The target is an ABM domain-containing protein from Hyphomonadaceae. The site is a mostly helical surface with a few loop residues, where acidic side chains sit among alanines and prolines, and the binder is an antibody Fv.

Target sequence: MHHQRLFQRRGGTRNVLVTFDVKPEYTDALIEAFLDVTPDSRGAPGNIRFDLYQAIEAPNTLVLFERWENVAAHEAHLAQDYNAPVSAVMADALEEPLSPATRILAVDASE

Starting Fv: VH: QVQLVQSGAEVKKPGSSVKVSCKASGYTFTVYFIHWVRQAPGQGLEWMGWISANDGTTQYNEKFKGRVTITADKSTSTAYMELSSLRSEDTAVYYCARKRSGAWYWGQGTTVTVSS VL: DIQMTQSPSSLSASVGDRVTITCKASQNIGKMLAWYQQKPGKAPKSLISSANRLQSGVPSRFSGSGSGTDFTLTISSLQPEDFATYFCQQRYSTPKTFGQGTKVEIK

Computed backbone of the complex, before any changes:
Amino acid sequence: MHHQRLFQRRGGTRNVLVTFDVKPEYTDALIEAFLDVTPDSRGAPGNIRFDLYQAIEAPNTLVLFERWENVAAHEAHLAQDYNAPVSAVMADALEEPLSPATRILAVDASE
Amino acid sequence: QVQLVQSGAEVKKPGSSVKVSCKASGYTFTVYFIHWVRQAPGQGLEWMGWISANDGTTQYNEKFKGRVTITADKSTSTAYMELSSLRSEDTAVYYCARKRSGAWYWGQGTTVTVSS
Amino acid sequence: DIQMTQSPSSLSASVGDRVTITCKASQNIGKMLAWYQQKPGKAPKSLISSANRLQSGVPSRFSGSGSGTDFTLTISSLQPEDFATYFCQQRYSTPKTFGQGTKVEIK
């Protein structure tokens, strides 16, 4: 894995991609809930990025991209009560149970 | 527009309980927390706890040692804070508040006076 | 519990003055800090969230800065309606503690 060793990652950062298959009647509510949580998540210690995306060709598919300085920062964020608006909507919002988040390596991230 | 309207002022004797209501309007349902904060005369603000109106989950400031109980009624969009075993130092203005878009929106406050 | 320490506890100022209030957290809270204004007999009013995010309807003479443990509220040109008590609050962990307040009085 010669190339991976040279540019493998930026220190011990935690990078996560989460995909949501949202029931059509909940998509707007879930977006609104995430928009309420975004300022808190971006202000939390160790947050580098917290961005929500909506798939153009599948508007009920949402993708959350997160970058945290380390695992501890990400885990502290997950434990915070400010996530409650998202959790409240999420309880009924998904077509399928939420898949585990995909951990990803930052090969060359601009931030 | 978010509005939080609290119940009226109360005068209580030591050892009794008080239950303050906070009726929410101007939002669609129980997506957000309701926080309770008090302010004794001449003192700062003190966070008491919160409830998720969605599922009734609560968290309390340990200072109150189980004397505080926070509940919510979805059908009336109303949260309640009950403080038991009242002492004179519990004399304060009690506020409810909720977050929307980063800002806390506060009720008008409820004065609770504890005196013999 | 996270302790929030404000400075000064009070100050006297004239209309048009630049006022600076500081708030220090006992541990790293990122930018999870809010500022409030409170006038006698009234509920607190949100001014700033996330350390520097001005709330809707709040005049632009108010600004916030800081990250980690040290935070500042600035009023660039004090107006008559700004004489009040100002509180900071950390929103990182429960209990959601407040600073002790800074009273801004007319000189």
């Amino acid at each position: 894995m010669h190339h991976q060793r040279l540019f493998q990652r930026r220190g011990g950062t935690r990078n996560v991609l989460v995909t949501f298959d949202v029931k059509p009647e909940y998509t707007d509510a879930l977006i609104e809930a995430f928009l309420d949580v975004t300022p808190d998540s971006r202000g939390a210690p160790g947050n580098i990025r917290f961005d929500l995306y909506q798939a153009i060709e599948a508007p009920n598919t949402l993708v959350l991209f997160e970058r945290w300085e380390n695992v501890a920062a990400h885990e502290a964020h997950l434990a915070q009560d400010y996530n409650a608006p998202v959790s409240a909507v999420m309880a009924d919002a998904l077509e399928e149970p939420l898949s585990p988040a995909t951990r990803i390596l930052a090969v060359d991230a601009s931030e | 527009q978010v509005q939080l309207v609290q119940s009226g002022a109360e005068v209580k004797k030591p050892g009794s309980s008080v239950k303050v209501s906070c009726k929410a309007s101007g939002y669609t349902f129980t997506v957000y927390f309701i926080h309770w904060v008090r302010q004794a005369p001449g003192q700062g603000l003190e966070w008491m706890g919160w409830i998720s109106a969605n599922d009734g989950t609560t968290q309390y400031n340990e200072k109150f040692k189980g004397r505080v109980t926070i509940t919510a009624d979805k059908s009336t969009s109303t949260a309640y804070m009950e403080l038991s075993s009242l002492r004179s130092e519990d004399t304060a203005v009690y506020y409810c508040a909720r977050k929307r878009s980063g800002a806390w929106y506060w009720g008008q406050g409820t004065t609770v006076t504890v005196s013999s | 519990d996270i302790q929030m320490t404000q400075s000064p506890s009070s100050l006297s100022a004239s209309v048009g003055d630049r006022v600076t209030i500081t708030c220090k957290a006992s541990q790293n809270i990122g930018k999870m800090l809010a500022w409030y204004q409170q006038k006698p007999g009234k509920a607190p009013k949100s001014l700033i969230s996330s350390a520097n995010r001005l709330q809707s309807g709040v005049p632009s003479r108010f600004s916030g800065s800081g990250s980690g443990t040290d935070f500042t509220l600035t009023i660039s040109s004090l107006q008559p309606e700004d004489f009040a008590t100002y509180f900071c609050q950390q929103r990182y962990s429960t209990p959601k503690t407040f600073g002790q307040g800074t009273k801004v009085e007319i000189k």

All structures and binding effects here come from computation, not from measurement. Numbering runs sequentially along each chain instead of following an antibody scheme. Binder residues are labelled heavy-chain or light-chain, and numbered residues without a chain label are the target's.

At the start, heavy-chain Lys99 forms salt bridges with the target's Asp36 and Asp40, and light-chain Lys96 forms one with Asp81. Other heavy-chain residues rest against Asp81, Ala84, Ala88 and Val89, while the light chain covers Gly43, Ala44 and Pro45.

The first design changes heavy-chain Tyr32 to Arg and light-chain Tyr92 to Gly, and it comes out behind the starting Fv in the prediction. The heavy-chain tyrosine, in CDR-H1, lies against Asp36, and the light-chain one, in CDR-L3, against Pro45 and Gln80. With both replaced, the model cannot place the Fv with confidence. Losing the aromatic surfaces is a plausible cause, but neither change can be blamed separately. The starting Fv remains the incumbent.

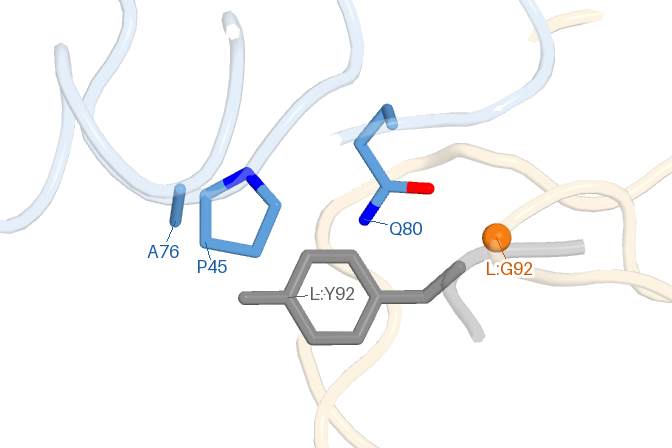
Light-chain Tyr92 to Gly near Pro45, Ala76 and Gln80, with the old side chain in gray, the new residue in orange and the target's residues in blue. These views use one predicted model apiece and draw its polar contacts as dashes; a bond that most other predictions lack is treated as absent in the text.

Changing light-chain Tyr92 to Trp, on its own, makes predicted affinity much higher. The indole keeps the contacts with Pro45 and Gln80 and extends to Ala44, Ala76 and Tyr82, while the residue's backbone gains a hydrogen bond to Gln80. Heavy-chain Lys99 also settles against Asp40. The tryptophan seems to fit well where two separate stretches of the target meet. This design becomes the incumbent.

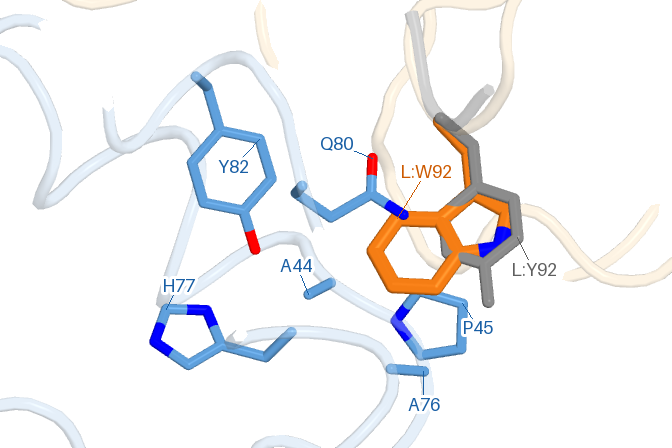
Light-chain Tyr92 to Trp among the target's Ala44, Pro45, Ala76, Gln80 and Tyr82.

In CDR-H3, heavy-chain Lys99 to Gln is paired with heavy-chain Ala103 to Gly, and predicted binding is improved. The lysine's salt bridges, its hydrogen bond to the Asp36 backbone and its packing against Asp40 and Tyr82 give way to a glutamine hydrogen bond with the Asp81 backbone. Neither the alanine nor the glycine touches the target consistently. Nearby, heavy-chain Ser101 trades a hydrogen bond from its own backbone to Asp36 for one to that residue's backbone, and gains contact with Asp40.

These contacts do not readily explain the gain. Burying a charge may cost more than the salt bridges repay, or glycine may let the loop relax, and the design cannot separate the two. Both changes are carried forward.

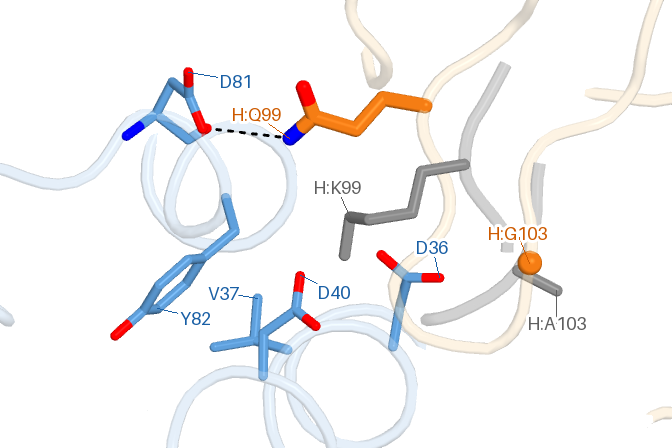
Heavy-chain Lys99 to Gln and heavy-chain Ala103 to Gly, with the target's Asp36, Asp40, Asp81 and Tyr82.

With light-chain Trp92 to His, predicted binding is essentially unchanged. Histidine keeps the Pro45 contact and the backbone hydrogen bond to Gln80, but gives up packing against Ala44, Ala76 and Gln80. So ring size alone probably does not explain tryptophan's advantage over tyrosine, and the way the ring seats the loop may matter more. The incumbent keeps tryptophan.

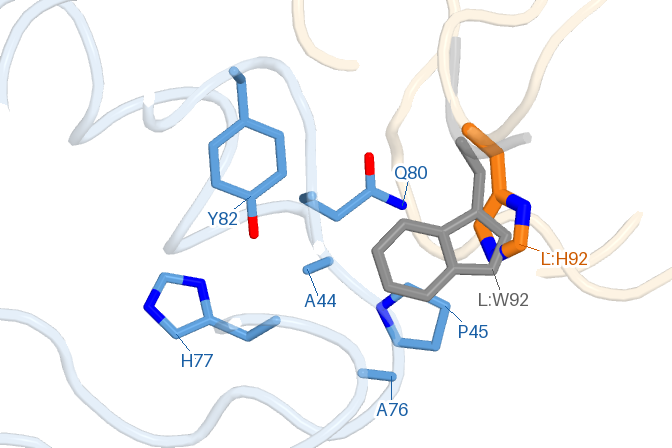
Light-chain Trp92 to His beside the target's Ala44, Pro45, Ala76 and Gln80.

Heavy-chain Phe33 to Leu, in CDR-H1, comes out ahead in the prediction. Both side chains lie against Asp81 and Ala84, so the differences show up in the neighbours. Heavy-chain Trp50 gains a hydrogen bond to Asp81, while heavy-chain Gln99 loses its bond to that residue's backbone. Heavy-chain Val31 and heavy-chain Asn54 recover their starting contacts with Val89 and Ala88, respectively. The smaller hydrophobic side chain may let the surrounding loops sit more snugly on this helix. Leucine joins the incumbent.

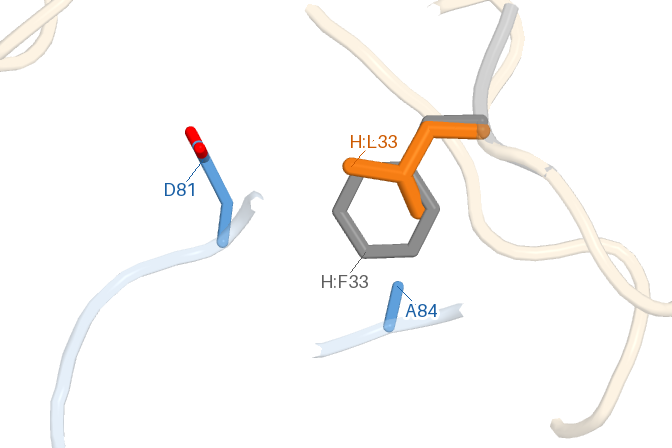
Heavy-chain Phe33 to Leu next to the target's Asp81 and Ala84.

The next design combines light-chain Ile29 to Tyr with light-chain Ser50 to Arg, and predicted affinity decreases. In CDR-L1, the tyrosine only grazes Gly43 and Pro45, as the isoleucine does. In CDR-L2, the serine hardly reaches Pro39 and Asp40, whereas arginine lies across Pro39, Arg42 and Gly43, and heavy-chain Ser101 loses its own contact with Pro39. A positive charge beside Arg42 could be unfavorable, but the bulky tyrosine could equally be disturbing its loop. Neither change is kept.

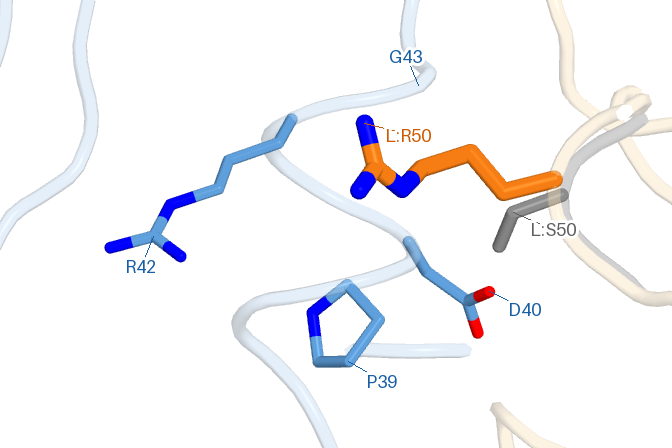
Light-chain Ser50 to Arg with the target's Pro39, Asp40, Arg42 and Gly43.

Heavy-chain Ser101 to Ala leaves predicted affinity about where it is. The hydrogen bonds from the serine hydroxyl to Asp36 disappear, but alanine retains the one from its backbone, along with the packing on Asp36 and Pro39. This suggests that the hydroxyl adds little, perhaps because water serves the aspartate just as well. Serine stays.

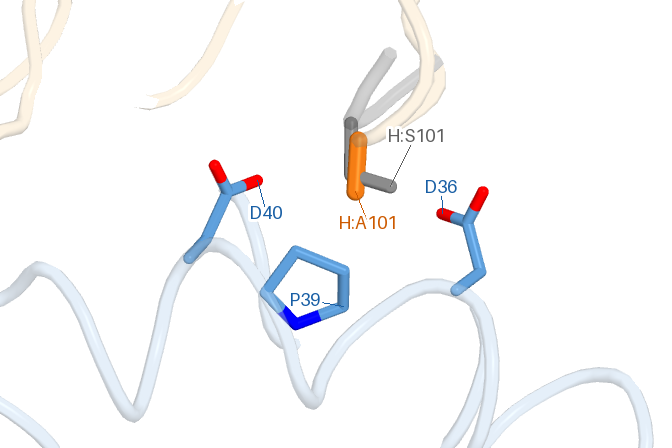
Heavy-chain Ser101 to Ala near the target's Asp36, Pro39 and Asp40.

Light-chain Lys31 to Arg together with light-chain Thr94 to Tyr comes out level with the incumbent in the prediction. Arginine preserves the lysine's packing and backbone-to-backbone hydrogen bond with Gly43, and adds a bond to the Arg42 backbone. Where threonine only brushes Asp81, tyrosine rests on it and hydrogen-bonds to it. Heavy-chain Arg100 also gains a salt bridge and packing with Asp36, as heavy-chain Ser101 stops packing there. The new polar contacts may only repay the cost of displacing water, and both changes are dropped.

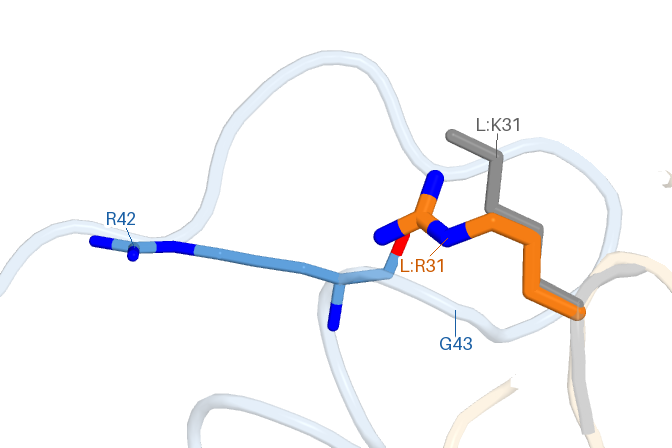
Light-chain Lys31 to Arg alongside the target's Arg42 and Gly43.

After heavy-chain Val31 to Ile, the Fv is about as likely to bind as before, by the model. Either side chain at this CDR-H1 position touches Pro85 and Val89. Both suit that nonpolar patch, and the extra carbon finds no new partner, so valine remains.

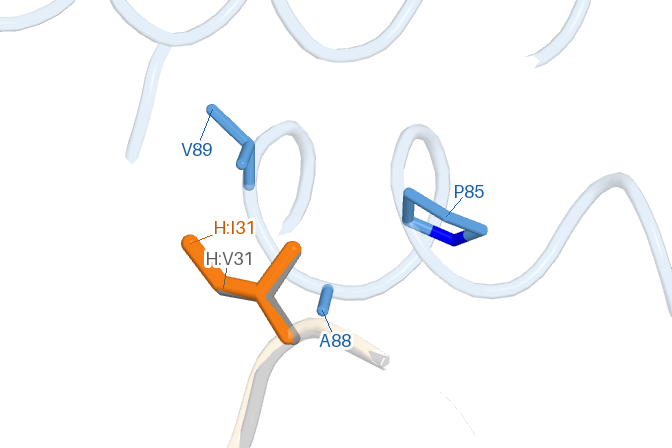
Heavy-chain Val31 to Ile with the target's Pro85, Ala88 and Val89.

Light-chain Met32 to Asn makes no real difference to predicted binding. Methionine spreads over Asp40, Gly43, Ala44 and Tyr82, and asparagine replaces that packing with a hydrogen bond to the Gly43 backbone. Light-chain Trp92 also loses its backbone bond to Gln80, so that bond does not look indispensable. The new hydrogen bond may compensate in part, though the contacts do not fully explain the tie. The incumbent keeps methionine.

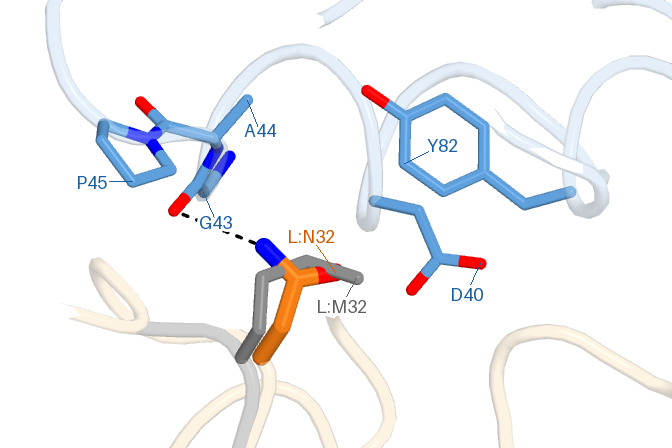
Light-chain Met32 to Asn among the target's Asp40, Gly43, Ala44 and Tyr82.

When light-chain Gly30 to Asn is combined with light-chain Arg53 to Thr, predicted affinity holds steady. Glycine makes only glancing contact with Gly43 and Pro45. Asparagine lies along Gly43, Ala44 and Pro45 and hydrogen-bonds to the backbone of Gly43 and Ala44. In CDR-L2, threonine loses the arginine's contact with Pro39. A gain and a loss may cancel, or both changes may be neutral. Neither is adopted.

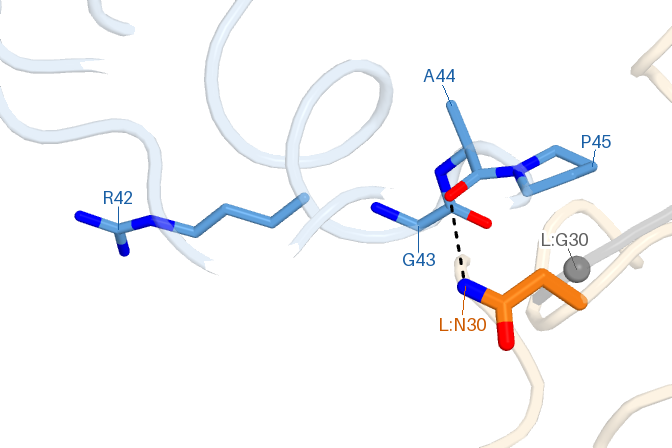
Light-chain Gly30 to Asn beside the target's Arg42, Gly43, Ala44 and Pro45.

For light-chain Ser50 to Glu, predicted binding is about unchanged. Glutamate makes proper contact with Pro39, which serine scarcely reaches, but it also brings a negative charge close to Asp40. The added packing and the repulsion plausibly offset each other, and serine is retained.

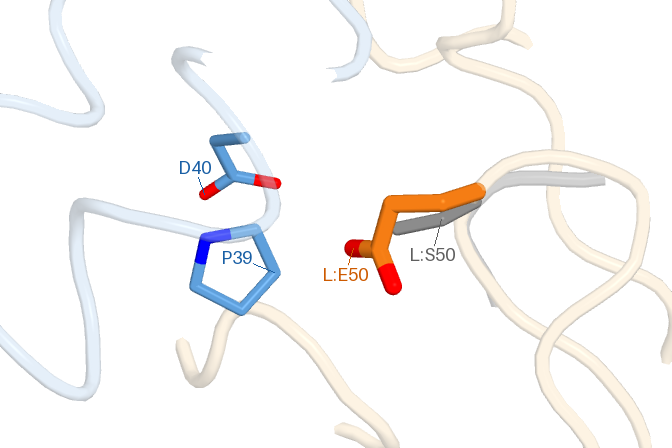
Light-chain Ser50 to Glu near the target's Pro39 and Asp40.

A design with heavy-chain Leu33 to Gly and light-chain Gly30 to Ser is less likely to bind, by the model. The leucine's packing on Asp81 and Ala84 vanishes. Heavy-chain Trp50 now touches Ala84 but loses its hydrogen bond to Asp81, and heavy-chain Gln99 picks up Pro85 and a bond to the Asp81 backbone. The new serine hydrogen-bonds to the Gly43 backbone and touches Pro45. The gap left by leucine is a reasonable suspect, although the serine may contribute too. The incumbent stands.

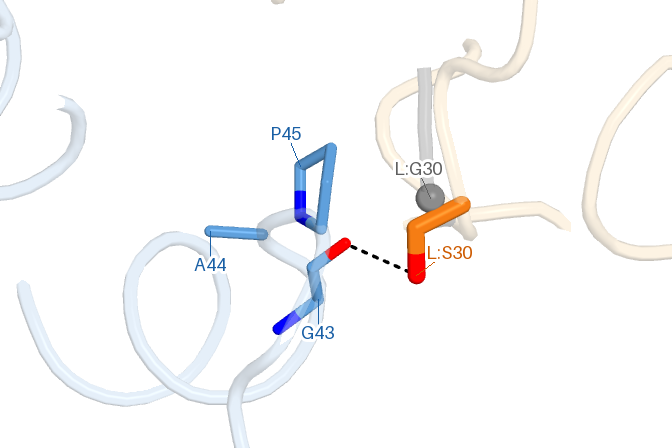
Light-chain Gly30 to Ser with the target's Gly43, Ala44 and Pro45.

Heavy-chain Arg100 to Lys comes out neither ahead nor behind in the prediction. This CDR-H3 arginine only skims Asp36, and lysine is similarly marginal near Glu32 and Asp36. The charge is conserved and neither side chain is firmly engaged, which probably explains the tie. Arginine stays.

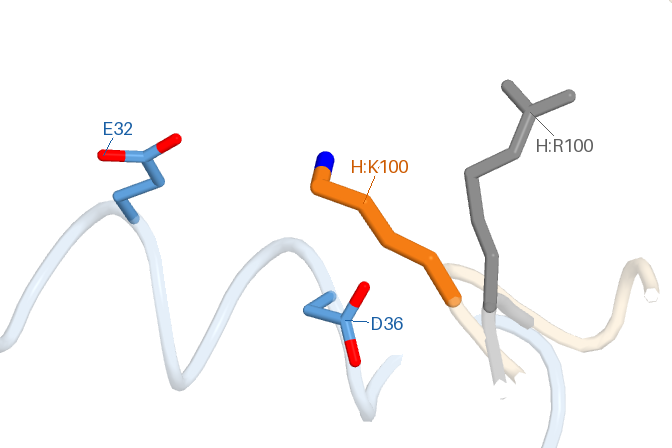
Heavy-chain Arg100 to Lys near the target's Glu32 and Asp36.

Light-chain Ile29 to Val gives about the same predicted affinity. Both residues sit at the fringe of Gly43 and Pro45, and the only contact lost is between light-chain Met32 and Ala44. The side chain may mainly support its own loop, a job either branched residue could do. The change is not kept.

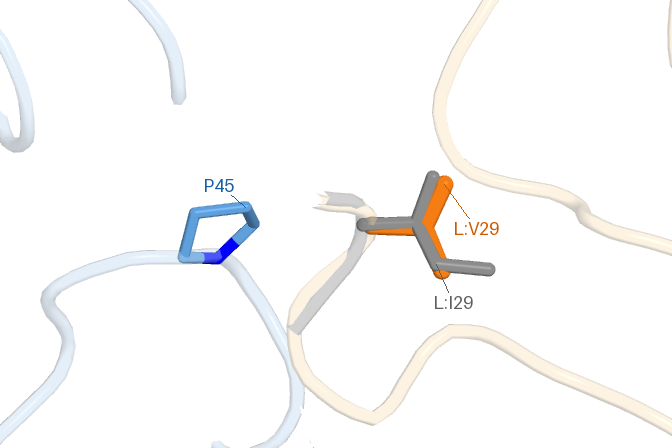
Light-chain Ile29 to Val with the target's Pro45.

With heavy-chain Tyr32 to Phe, predicted binding stays much the same. The ring rests on Asp36 and Pro85 with or without its hydroxyl, so the ring itself appears to supply the contact. Tyrosine remains in the incumbent.

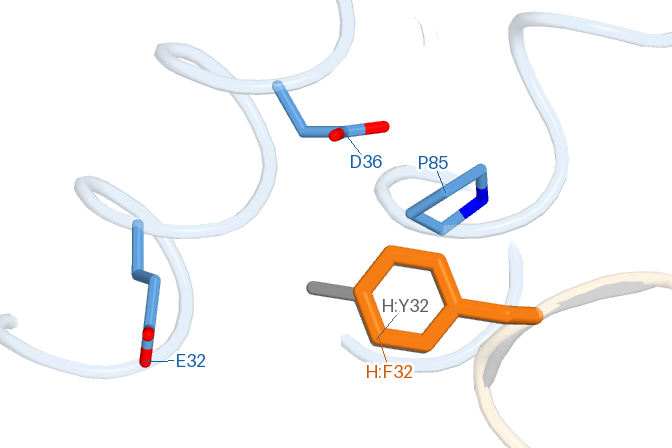
Heavy-chain Tyr32 to Phe beside the target's Glu32, Asp36 and Pro85.

Changing light-chain Gly30 to Glu makes predicted affinity much lower. Glutamate presses against Gly43, Ala44 and Pro45, where glycine has only faint contact, but forms none of the backbone hydrogen bonds seen with asparagine or serine. A likely explanation is that a carboxylate, which cannot donate a hydrogen bond, is poorly accommodated beside backbone carbonyls. Glycine stays.

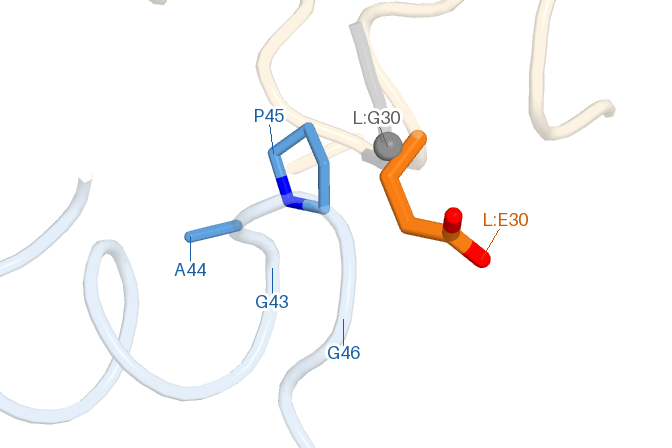
Light-chain Gly30 to Glu next to the target's Gly43, Ala44, Pro45 and Gly46.

Light-chain Gly30 to Leu comes out far behind in the prediction. The model finds no reliable arrangement for the complex, so there are no new contacts to interpret. Leucine may crowd the target near Gly43 and Pro45 without offering the hydrogen bonds that the similarly sized asparagine makes. This change is also discarded.

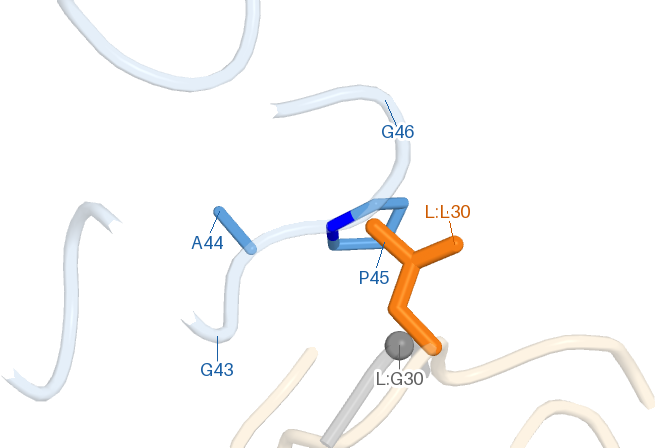
Light-chain Gly30 to Leu, laid onto the earlier design's pose, with the target's Gly43, Ala44, Pro45 and Gly46.

The best design overall carries light-chain Tyr92 to Trp, heavy-chain Lys99 to Gln, heavy-chain Ala103 to Gly and heavy-chain Phe33 to Leu. Its predicted affinity is much higher than that of the starting Fv, and its interface is modelled with confidence.

Best design: VH: QVQLVQSGAEVKKPGSSVKVSCKASGYTFTVYLIHWVRQAPGQGLEWMGWISANDGTTQYNEKFKGRVTITADKSTSTAYMELSSLRSEDTAVYYCARQRSGGWYWGQGTTVTVSS VL: DIQMTQSPSSLSASVGDRVTITCKASQNIGKMLAWYQQKPGKAPKSLISSANRLQSGVPSRFSGSGSGTDFTLTISSLQPEDFATYFCQQRWSTPKTFGQGTKVEIK

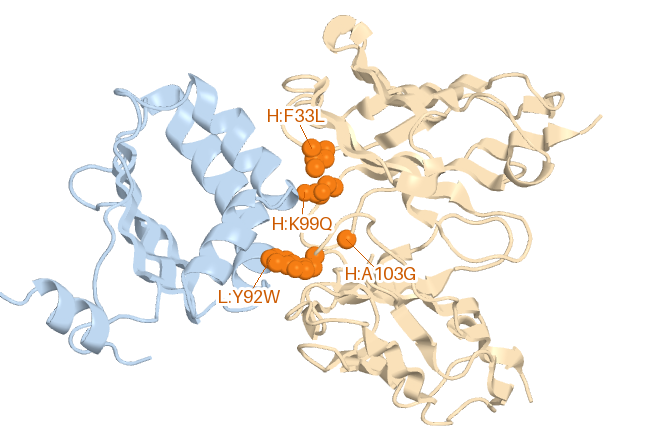
The whole final complex, with the target in pale blue, the Fv in pale orange and the side chains that differ from the start as orange spheres.

For this target, the predictions most clearly favor tryptophan at light-chain position 92, spanning Ala44, Pro45, Ala76 and Gln80, with histidine a comparable alternative. At heavy-chain position 33 they favor a medium-sized hydrophobic residue, leucine over phenylalanine, against Asp81 and Ala84. Heavy-chain Trp50 and light-chain Lys96 give Asp81 its polar partners, though neither is varied here. In CDR-H3, heavy-chain Gln99 and heavy-chain Gly103 are favored as a pair, even at the cost of salt bridges. Asp36 is met by an aromatic ring at heavy-chain position 32 and the backbone of a small residue at heavy-chain position 101. Gly43 is held by light-chain positions 31 and 32, which tolerate lysine or arginine and methionine or asparagine, respectively.

The predictions argue most strongly against glutamate or leucine at light-chain position 30, where glycine is the safe choice. They also disfavor three combinations: replacing the rings at heavy-chain position 32 and light-chain position 92 with arginine and glycine, pairing light-chain Tyr29 with light-chain Arg50, and pairing heavy-chain Gly33 with light-chain Ser30. Acidic as the site is, they favor well-fitted side chains at a few positions over simply adding positive charge or hydrogen bonds.